A lone tryptophan sits in a helix of our target, an HTH marR-type domain-containing protein, with a proline beside it and several charged side chains nearby. The binder aimed at this patch is an antibody Fv, made of a heavy-chain and a light-chain variable domain. All structures here are computed, so every effect on binding is a prediction rather than a measurement.

The target sequence: MRRRMLAQLEPWGITPHHARALRCIGETDRARLRDVADRLRIAARSATEVVDALQEKGLVTREPDPLDRRATLVSPTEDGRRLVEAIDAARAERNAEFFGALTAQDRATLHRILGSLPVE

The starting Fv: VH: QVQLVQSGAEVKKPGASVKVSCKAFGYTFTKHPIHWVRQAPGQGLEWVGWIDPENGYTRYAQKFQGRVTMTRDTSISTAYMELSRLRSDDTAVYYCARFNYSLSLALDSWGQGTMVTVSS VL: DIQMTQSPSSVSASVGDRVTIACQASQYIIYFLNWYQQRPGKAPQLLIYAADSLYSGVPSRFSGSGSGTDFTLTINSLQPEDFATYYCQQSGVLPATFGGGTKLEIK

In silico complex, binder last:
């Protein structure tokens, strides 16, 4: 999954951290920059730097919030949405390969182990 | 406007090296990767590799790995491709092309090409 | 590496004809698919990016379509300047591989 995701990122010259931010922005569409920072658990300055990098690559856009001109809304571009789609497809393919390689007994064992983990 | 100007034609013997230059005009050189693509006489287009001028990162096609080196000089907005241990089947026109993030990773401007002839 | 298969390898047509060129990827490529035109003795020029977006200055008789693995370039009402070789290219992963080309010749 990470190796296939890295191949999708290479032409864009962005990091896995940038890719996580792009996915976050795609999930909320028209998200406030501070909400992006909160969801990623990073400082506001770090969120600004990541969004700047994504915007420079044509993967996101910014616009003023029409209800609060001091706030900035961030949205994915069509390229940003398509890159997230490619990343998600690569993740799904890896998961299917992993799950398909397990026996029925292995799948049952994994389900039991995951079910015993603490839930937050 | 945007223009890539390549160095002149070269005639080389087998075993020699060639270094082709590609000078960029009309845009911020460090904002756009440069791809190198070759075309043997009467043949199709073949990807050789690319360089990100901002940080110097390169990736080469497997068949050229170990024989090709791509560099840049940001002070004169120029990319270089050096191909060593030349063989007769390296005879081709070598193009540089600008990679455009805003056009969904298209090569939107091409140099005029540099003919490299390898003959004994 | 993603292999790009273009068909036909050549086509003979007359001015005014409609021509369709196919490009198939060996793996799913969502829409990072470009088309280039190369006239004899000239560098390639971008025609279409993102499968179906016309590059600036390209006549509207050119159109692209497709997604996933199957893509098409269509030229409506061929003009004399359209007789050239056409290449598809995927750019979503490196190496950014090209199709084998389609030579469009005057009948």

Residues are numbered sequentially along each chain, not by an antibody numbering scheme. In the starting model, target Trp12 meets heavy-chain Tyr101 and Leu105 along with light-chain Phe32. Around them, heavy-chain Lys31 and Arg59 form salt bridges with target Glu56 and Glu10 respectively, while CDR-L1 lies along the target helix carrying Asp79 and Arg82. Each mutant is made from, and compared with, the best design so far, which we call the parent sequence.

In the model, heavy-chain Y101V appears to leave the Fv far worse at binding the target. This CDR-H3 tyrosine rests against target Trp12 and Lys57 and also hydrogen bonds to the lysine. With valine, the Fv has no reliable placement on the target. A short, branched side chain offers neither the ring's broad face nor its hydroxyl, so it probably gives up both interactions at once.

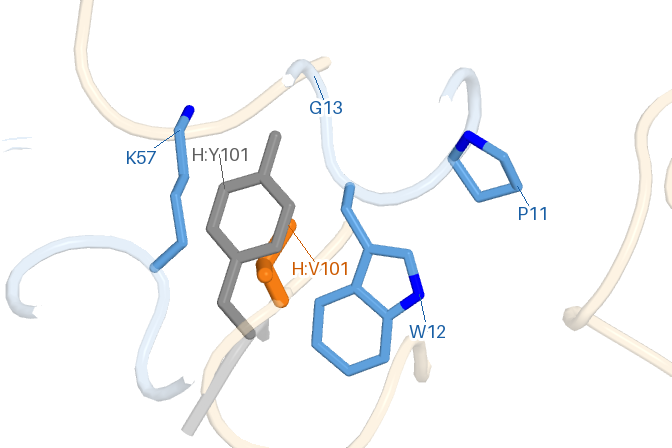
Heavy-chain Y101V, with the old side chain in gray, the new one in orange, and target Pro11, Trp12, Gly13 and Lys57 in blue. In every panel, a dashed line is a polar contact in that particular model; the description keeps to bonds found in a majority of the models.

The Fv with light-chain V93N is a much weaker predicted hit than the parent sequence. Valine, in CDR-L3, sits against Ala7 and Gln8 on the target's first helix, whereas asparagine only grazes those two and Pro11. Its short, polar side chain may be costly to pull out of water while offering little packing in return.

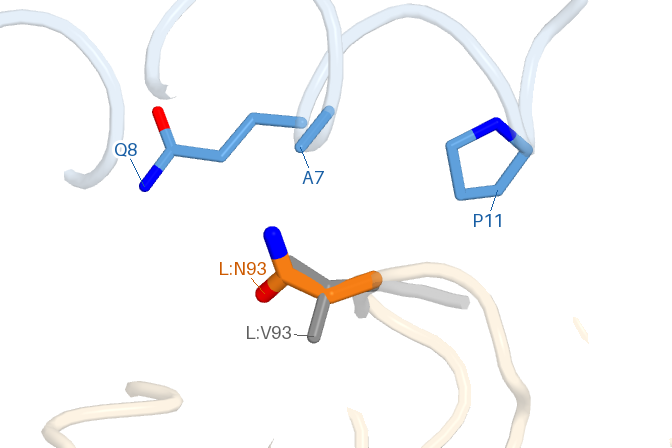
Light-chain V93N beside target Ala7, Gln8 and Pro11.

Heavy-chain L105P underperforms the parent sequence by a wide computed margin. The CDR-H3 leucine lays its nonpolar side chain against target Trp12, and the proline mutant yields no trustworthy complex. Proline has less reach, restricts the backbone and lacks an amide hydrogen, so it could both uncover the tryptophan and bend the loop.

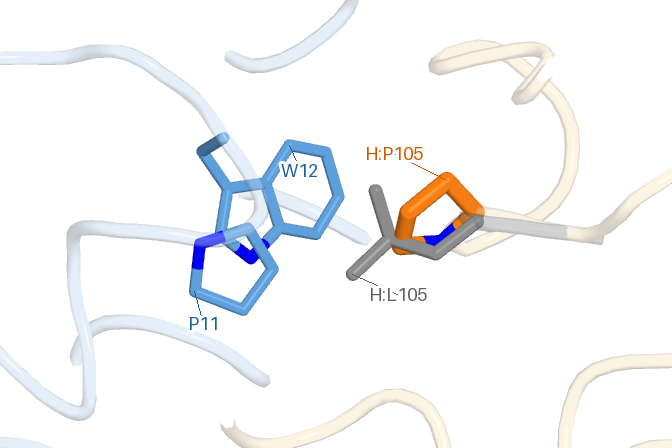
Heavy-chain L105P with target Pro11 and Trp12.

Heavy-chain S102F yields a tighter predicted binder and becomes the parent sequence. Serine at this CDR-H3 position makes no lasting contact with the target. Phenylalanine reaches target Glu56 and Gly58, where a helix gives way to a loop. Glycine leaves the backbone accessible, and a flat ring lying over that surface is a plausible source of the gain.

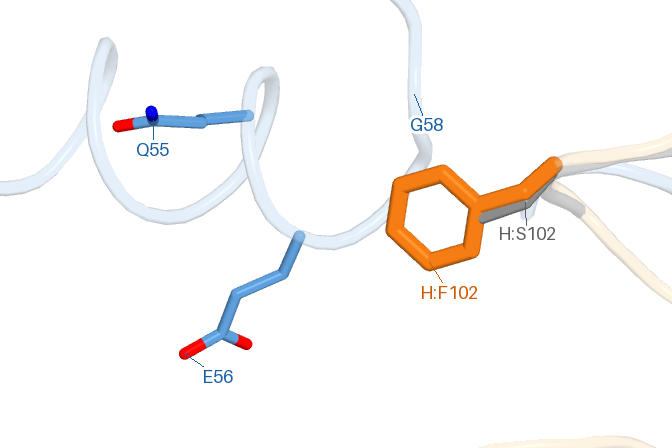
Heavy-chain S102F near target Gln55, Glu56 and Gly58.

Built from that new parent sequence, the heavy-chain W50E mutant is predicted to be by far the weaker binder. The CDR-H2 tryptophan leans on target Glu10, and with glutamate in its place the model cannot settle on a binding arrangement. The mutation removes a large ring and would put one negative charge near another. Either could be responsible.

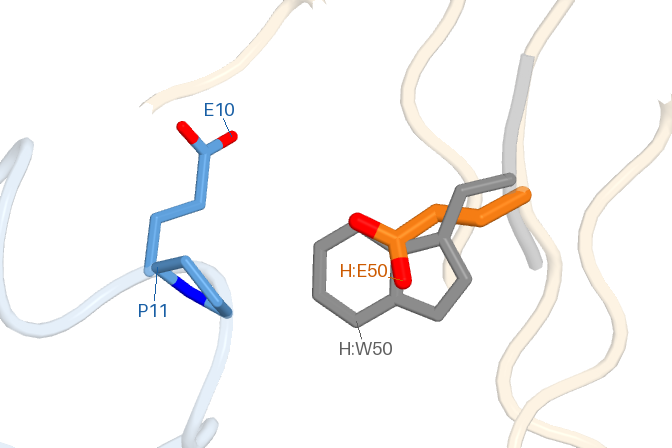
Heavy-chain W50E laid onto the parent's pose, with target Glu10 and Pro11.

The light-chain Y31E mutant loses a great deal of predicted affinity. This CDR-L1 tyrosine lies across target Glu78, Asp79 and Arg82, hydrogen bonding to both the backbone and the side chain of Asp79. The glutamate version finds no convincing way to dock. Although the arginine might look like a partner for it, the two acidic residues probably make this a poor home for another carboxylate.

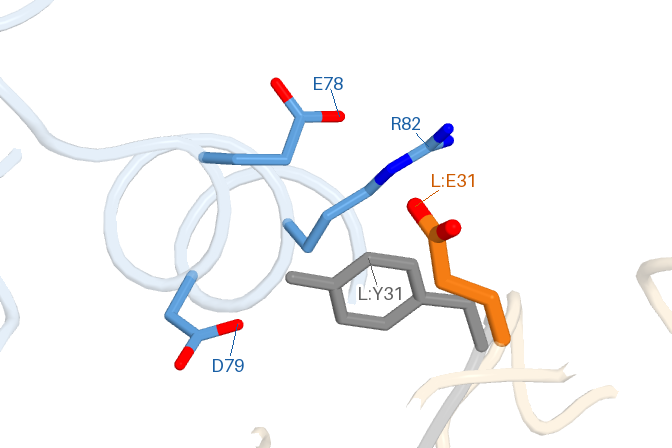
Light-chain Y31E superimposed on the parent's pose, beside target Glu78, Asp79 and Arg82.

In the model, heavy-chain F102H appears to leave the Fv no better or worse at binding, so phenylalanine stays. Packing against target Glu56 and Gly58 gives way to a hydrogen bond from histidine to the Glu56 backbone. This helix end seems to accept a polar ring as readily as a nonpolar one, with the new bond perhaps making up for the lost packing.

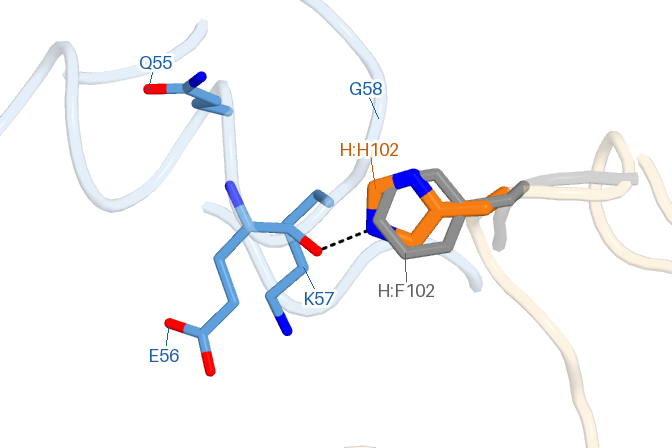
Heavy-chain F102H alongside target Gln55, Glu56, Lys57 and Gly58.

With heavy-chain L105W, the Fv is a far weaker computed hit than the parent sequence. Leucine fits against target Trp12, but the tryptophan mutant cannot be placed with any certainty. Pairing two aromatic rings can be favorable when there is room, and here the bulky indole probably has too little.

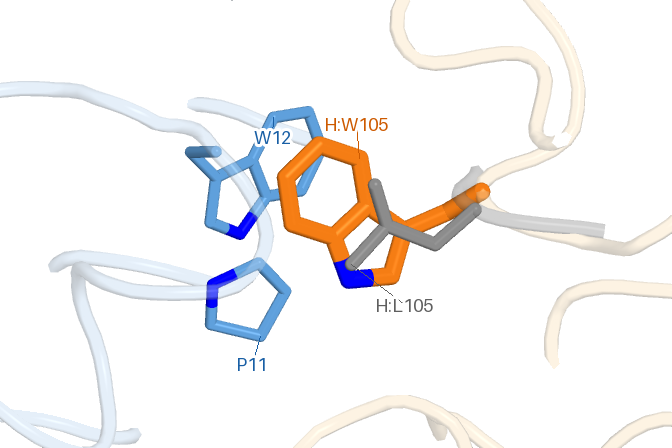
Heavy-chain L105W laid onto the parent's pose, next to target Pro11 and Trp12.

Heavy-chain L105N falls far short of the parent sequence in predicted binding. Once more, the leucine's contact with target Trp12 is replaced by an uncertain complex. Asparagine is close to leucine in size and branching, which points to polarity as the trouble. Together with proline and tryptophan, it suggests that this spot needs both the shape and the greasiness of leucine.

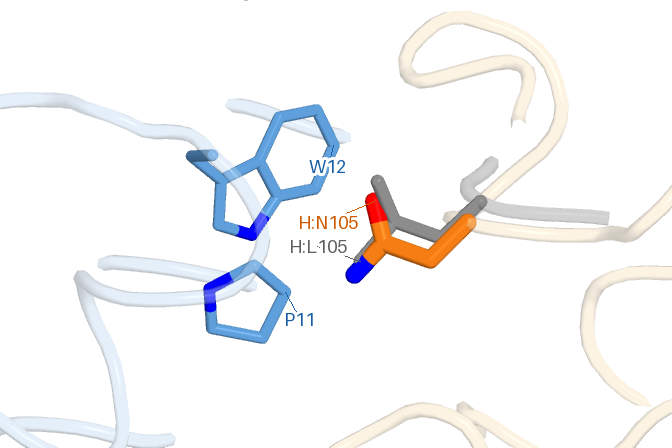
Heavy-chain L105N overlaid on the parent's pose, with target Pro11 and Trp12.

Light-chain Y31W yields a much looser binder in the model. Tryptophan keeps the contact with target Arg82 but loses tyrosine's contacts with Glu78 and Asp79, hydrogen bonds included. The whole Fv also shifts, so that heavy-chain Tyr57 no longer rests on target Glu10, nor light-chain Ile30 on target Arg82. The larger ring may be levering other parts of the interface out of place.

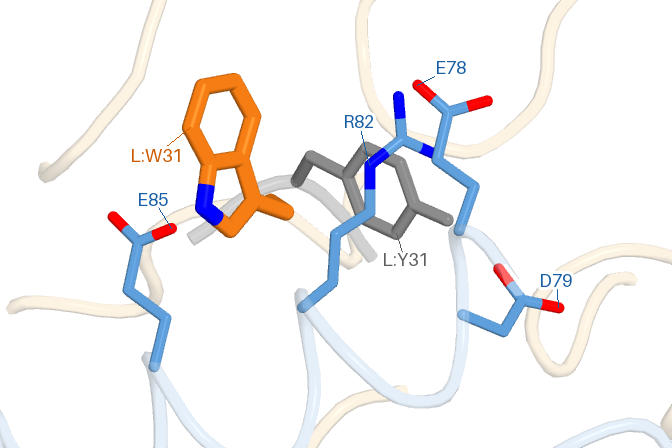
Light-chain Y31W with target Glu78, Asp79, Arg82 and Glu85.

The heavy-chain F99Q mutant is predicted to be the stronger binder, and the parent sequence now carries F99Q/S102F. Phenylalanine, at the start of CDR-H3, presses on target Pro11, which glutamine only brushes. Heavy-chain Leu105 now packs against that proline, while heavy-chain Trp50 and Tyr57 lose their contacts with target Glu10, including the tyrosine's hydrogen bond. These exchanges do not clearly explain the gain, though removing a rigid ring may let the loop settle more comfortably.

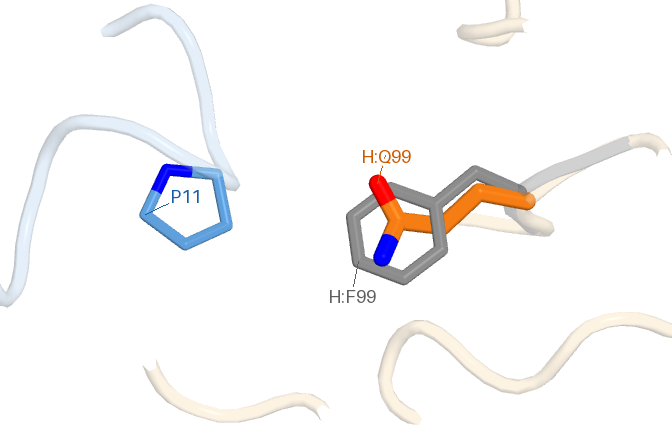
Heavy-chain F99Q at target Pro11, with the earlier Fv laid onto the new pose.

The light-chain Y31A mutant roughly keeps its predicted affinity, and the parent sequence retains tyrosine. Alanine touches only target Arg82, giving up Glu78 and the hydrogen bonds to Asp79. Elsewhere, hydrogen bonds appear from light-chain Tyr28 to target Glu85 and from heavy-chain Gln99 to the backbone of target Pro11, and these may compensate. The tyrosine therefore looks dispensable, which suggests that glutamate and tryptophan suffer from the charge or bulk they add. Those two mutants lack heavy-chain F99Q, however, so the comparison is imperfect.

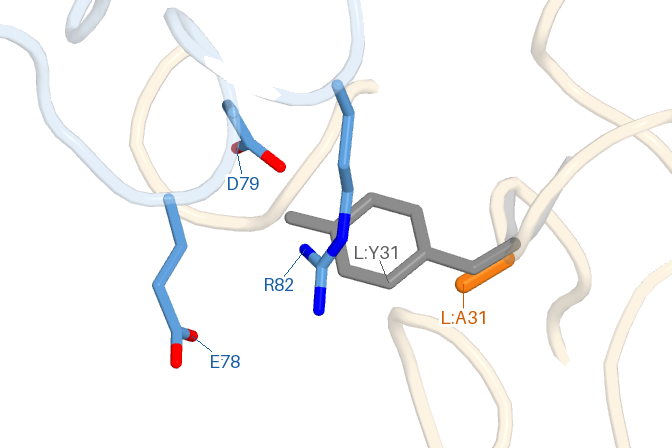
Light-chain Y31A facing target Glu78, Asp79 and Arg82.

In the model, heavy-chain F102S appears to leave the Fv worse at binding. Restoring serine removes the packing against target Glu56 and Gly58 and puts no stable contact in its place. Heavy-chain Gln99 gains a hydrogen bond to the target Pro11 backbone and light-chain Val93 reaches target Ala7, but these apparently do not cover the loss. The ring seems useful with either phenylalanine or glutamine at heavy-chain position 99, and it stays.

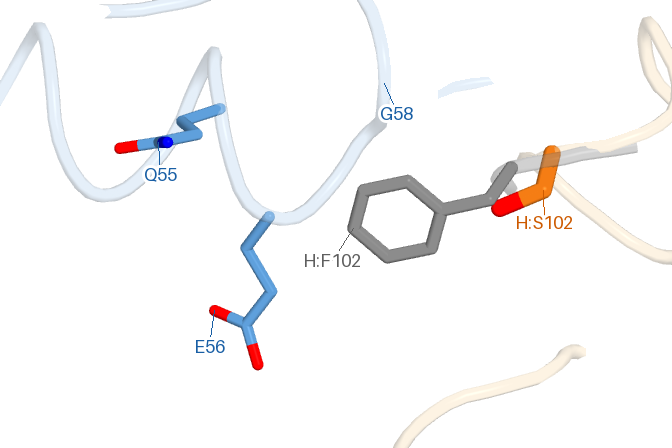
Heavy-chain F102S near target Gln55, Glu56 and Gly58.

The Fv with light-chain V93I is a predicted hit comparable to the parent sequence, and the mutation is not kept. In this background valine contacts only target Gln8, while the longer isoleucine covers Ala7 as well. The hydrogen bond from heavy-chain Gln99 to the target Pro11 backbone also appears. Extra contacts evidently need not add up to a better design.

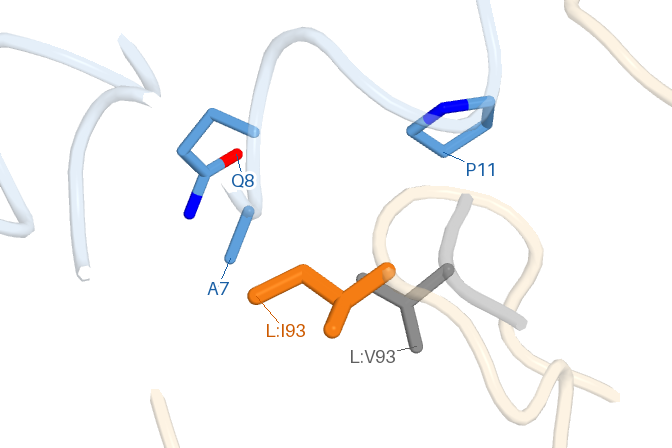
Light-chain V93I beside target Ala7, Gln8 and Pro11.

Heavy-chain Q99M about matches the parent sequence in computed binding, so glutamine remains. Both side chains only skim target Pro11. With methionine, heavy-chain Trp50 packs against that proline, heavy-chain Tyr101 hydrogen bonds to its backbone, and light-chain Val93 meets target Ala7. Since a polar and a nonpolar side chain do similarly well, their advantage over phenylalanine probably comes from being slender and flexible.

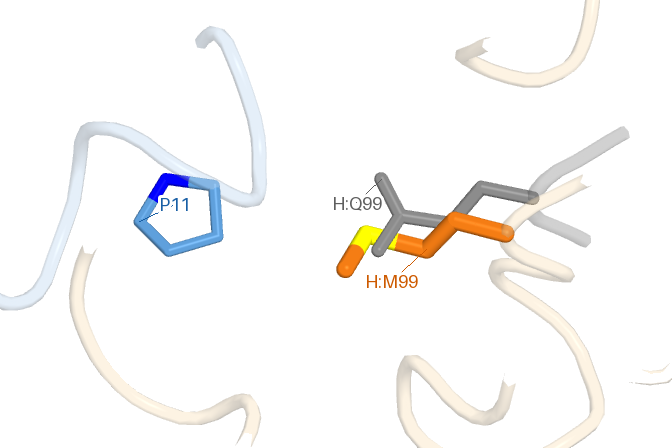
Heavy-chain Q99M next to target Pro11.

Light-chain V93Q yields a binder predicted to be about equivalent to the parent sequence, which keeps valine. Glutamine lies against both target Ala7 and Gln8, where valine meets only Gln8. Polarity alone is therefore unlikely to explain the asparagine result. Glutamine's extra methylene may let it pack while holding its amide farther out, although the asparagine mutant also lacks both heavy-chain mutations.

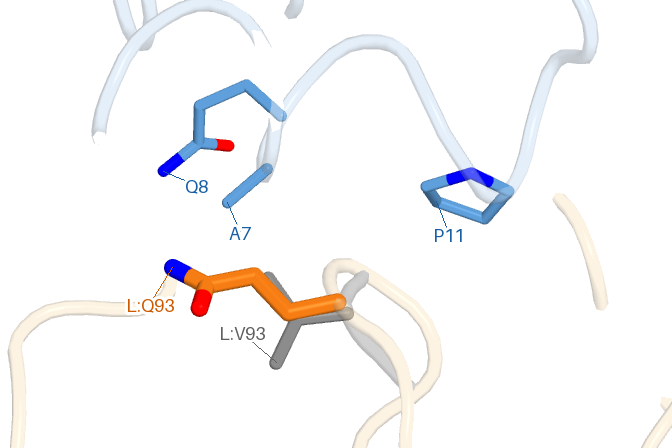
Light-chain V93Q with target Ala7, Gln8 and Pro11.

The best design in the series carries heavy-chain F99Q/S102F and an unchanged light chain. Its interface is modelled with confidence, and its predicted binding is far better than that of the starting Fv.

The final sequence: VH: QVQLVQSGAEVKKPGASVKVSCKAFGYTFTKHPIHWVRQAPGQGLEWVGWIDPENGYTRYAQKFQGRVTMTRDTSISTAYMELSRLRSDDTAVYYCARQNYFLSLALDSWGQGTMVTVSS VL: DIQMTQSPSSVSASVGDRVTIACQASQYIIYFLNWYQQRPGKAPQLLIYAADSLYSGVPSRFSGSGSGTDFTLTINSLQPEDFATYYCQQSGVLPATFGGGTKLEIK

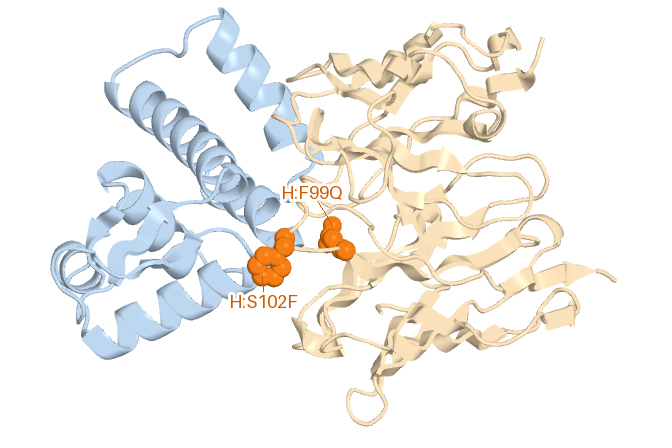
The whole final complex, with the target in pale blue, the Fv in pale orange and the heavy-chain F99Q/S102F side chains as orange spheres.

For this target, the predictions favor a closely fitted cover over Pro11 and Trp12. Heavy-chain Tyr101 supplies a ring against the tryptophan and a hydrogen bond to target Lys57, and heavy-chain Leu105 supplies a medium-sized nonpolar side chain that none of its tested replacements approaches. Light-chain Phe32 and Leu94 complete the cover. Around it, heavy-chain Lys31, Arg59 and Ser104 pair with target Glu56, Glu10 and Asp79 respectively, though no mutant tests these supporting residues.

Beyond that core, the models prefer a ring, phenylalanine or histidine, at heavy-chain position 102 to meet the helix end at target Glu56, and a flexible glutamine or methionine at heavy-chain position 99. With those in place the light chain allows some choice: tyrosine or alanine at position 31, and valine, isoleucine or glutamine at position 93.

The predictions argue against acidic side chains facing target Glu10 or the Glu78 and Asp79 pair, and against tryptophan's bulk at heavy-chain 105 or light-chain 31. They also disfavor asparagine at heavy-chain 105 or light-chain 93, proline at heavy-chain 105, and trimming heavy-chain Tyr101 to valine. Above all, they favor side chains that fit snugly around the target's tryptophan without crowding it.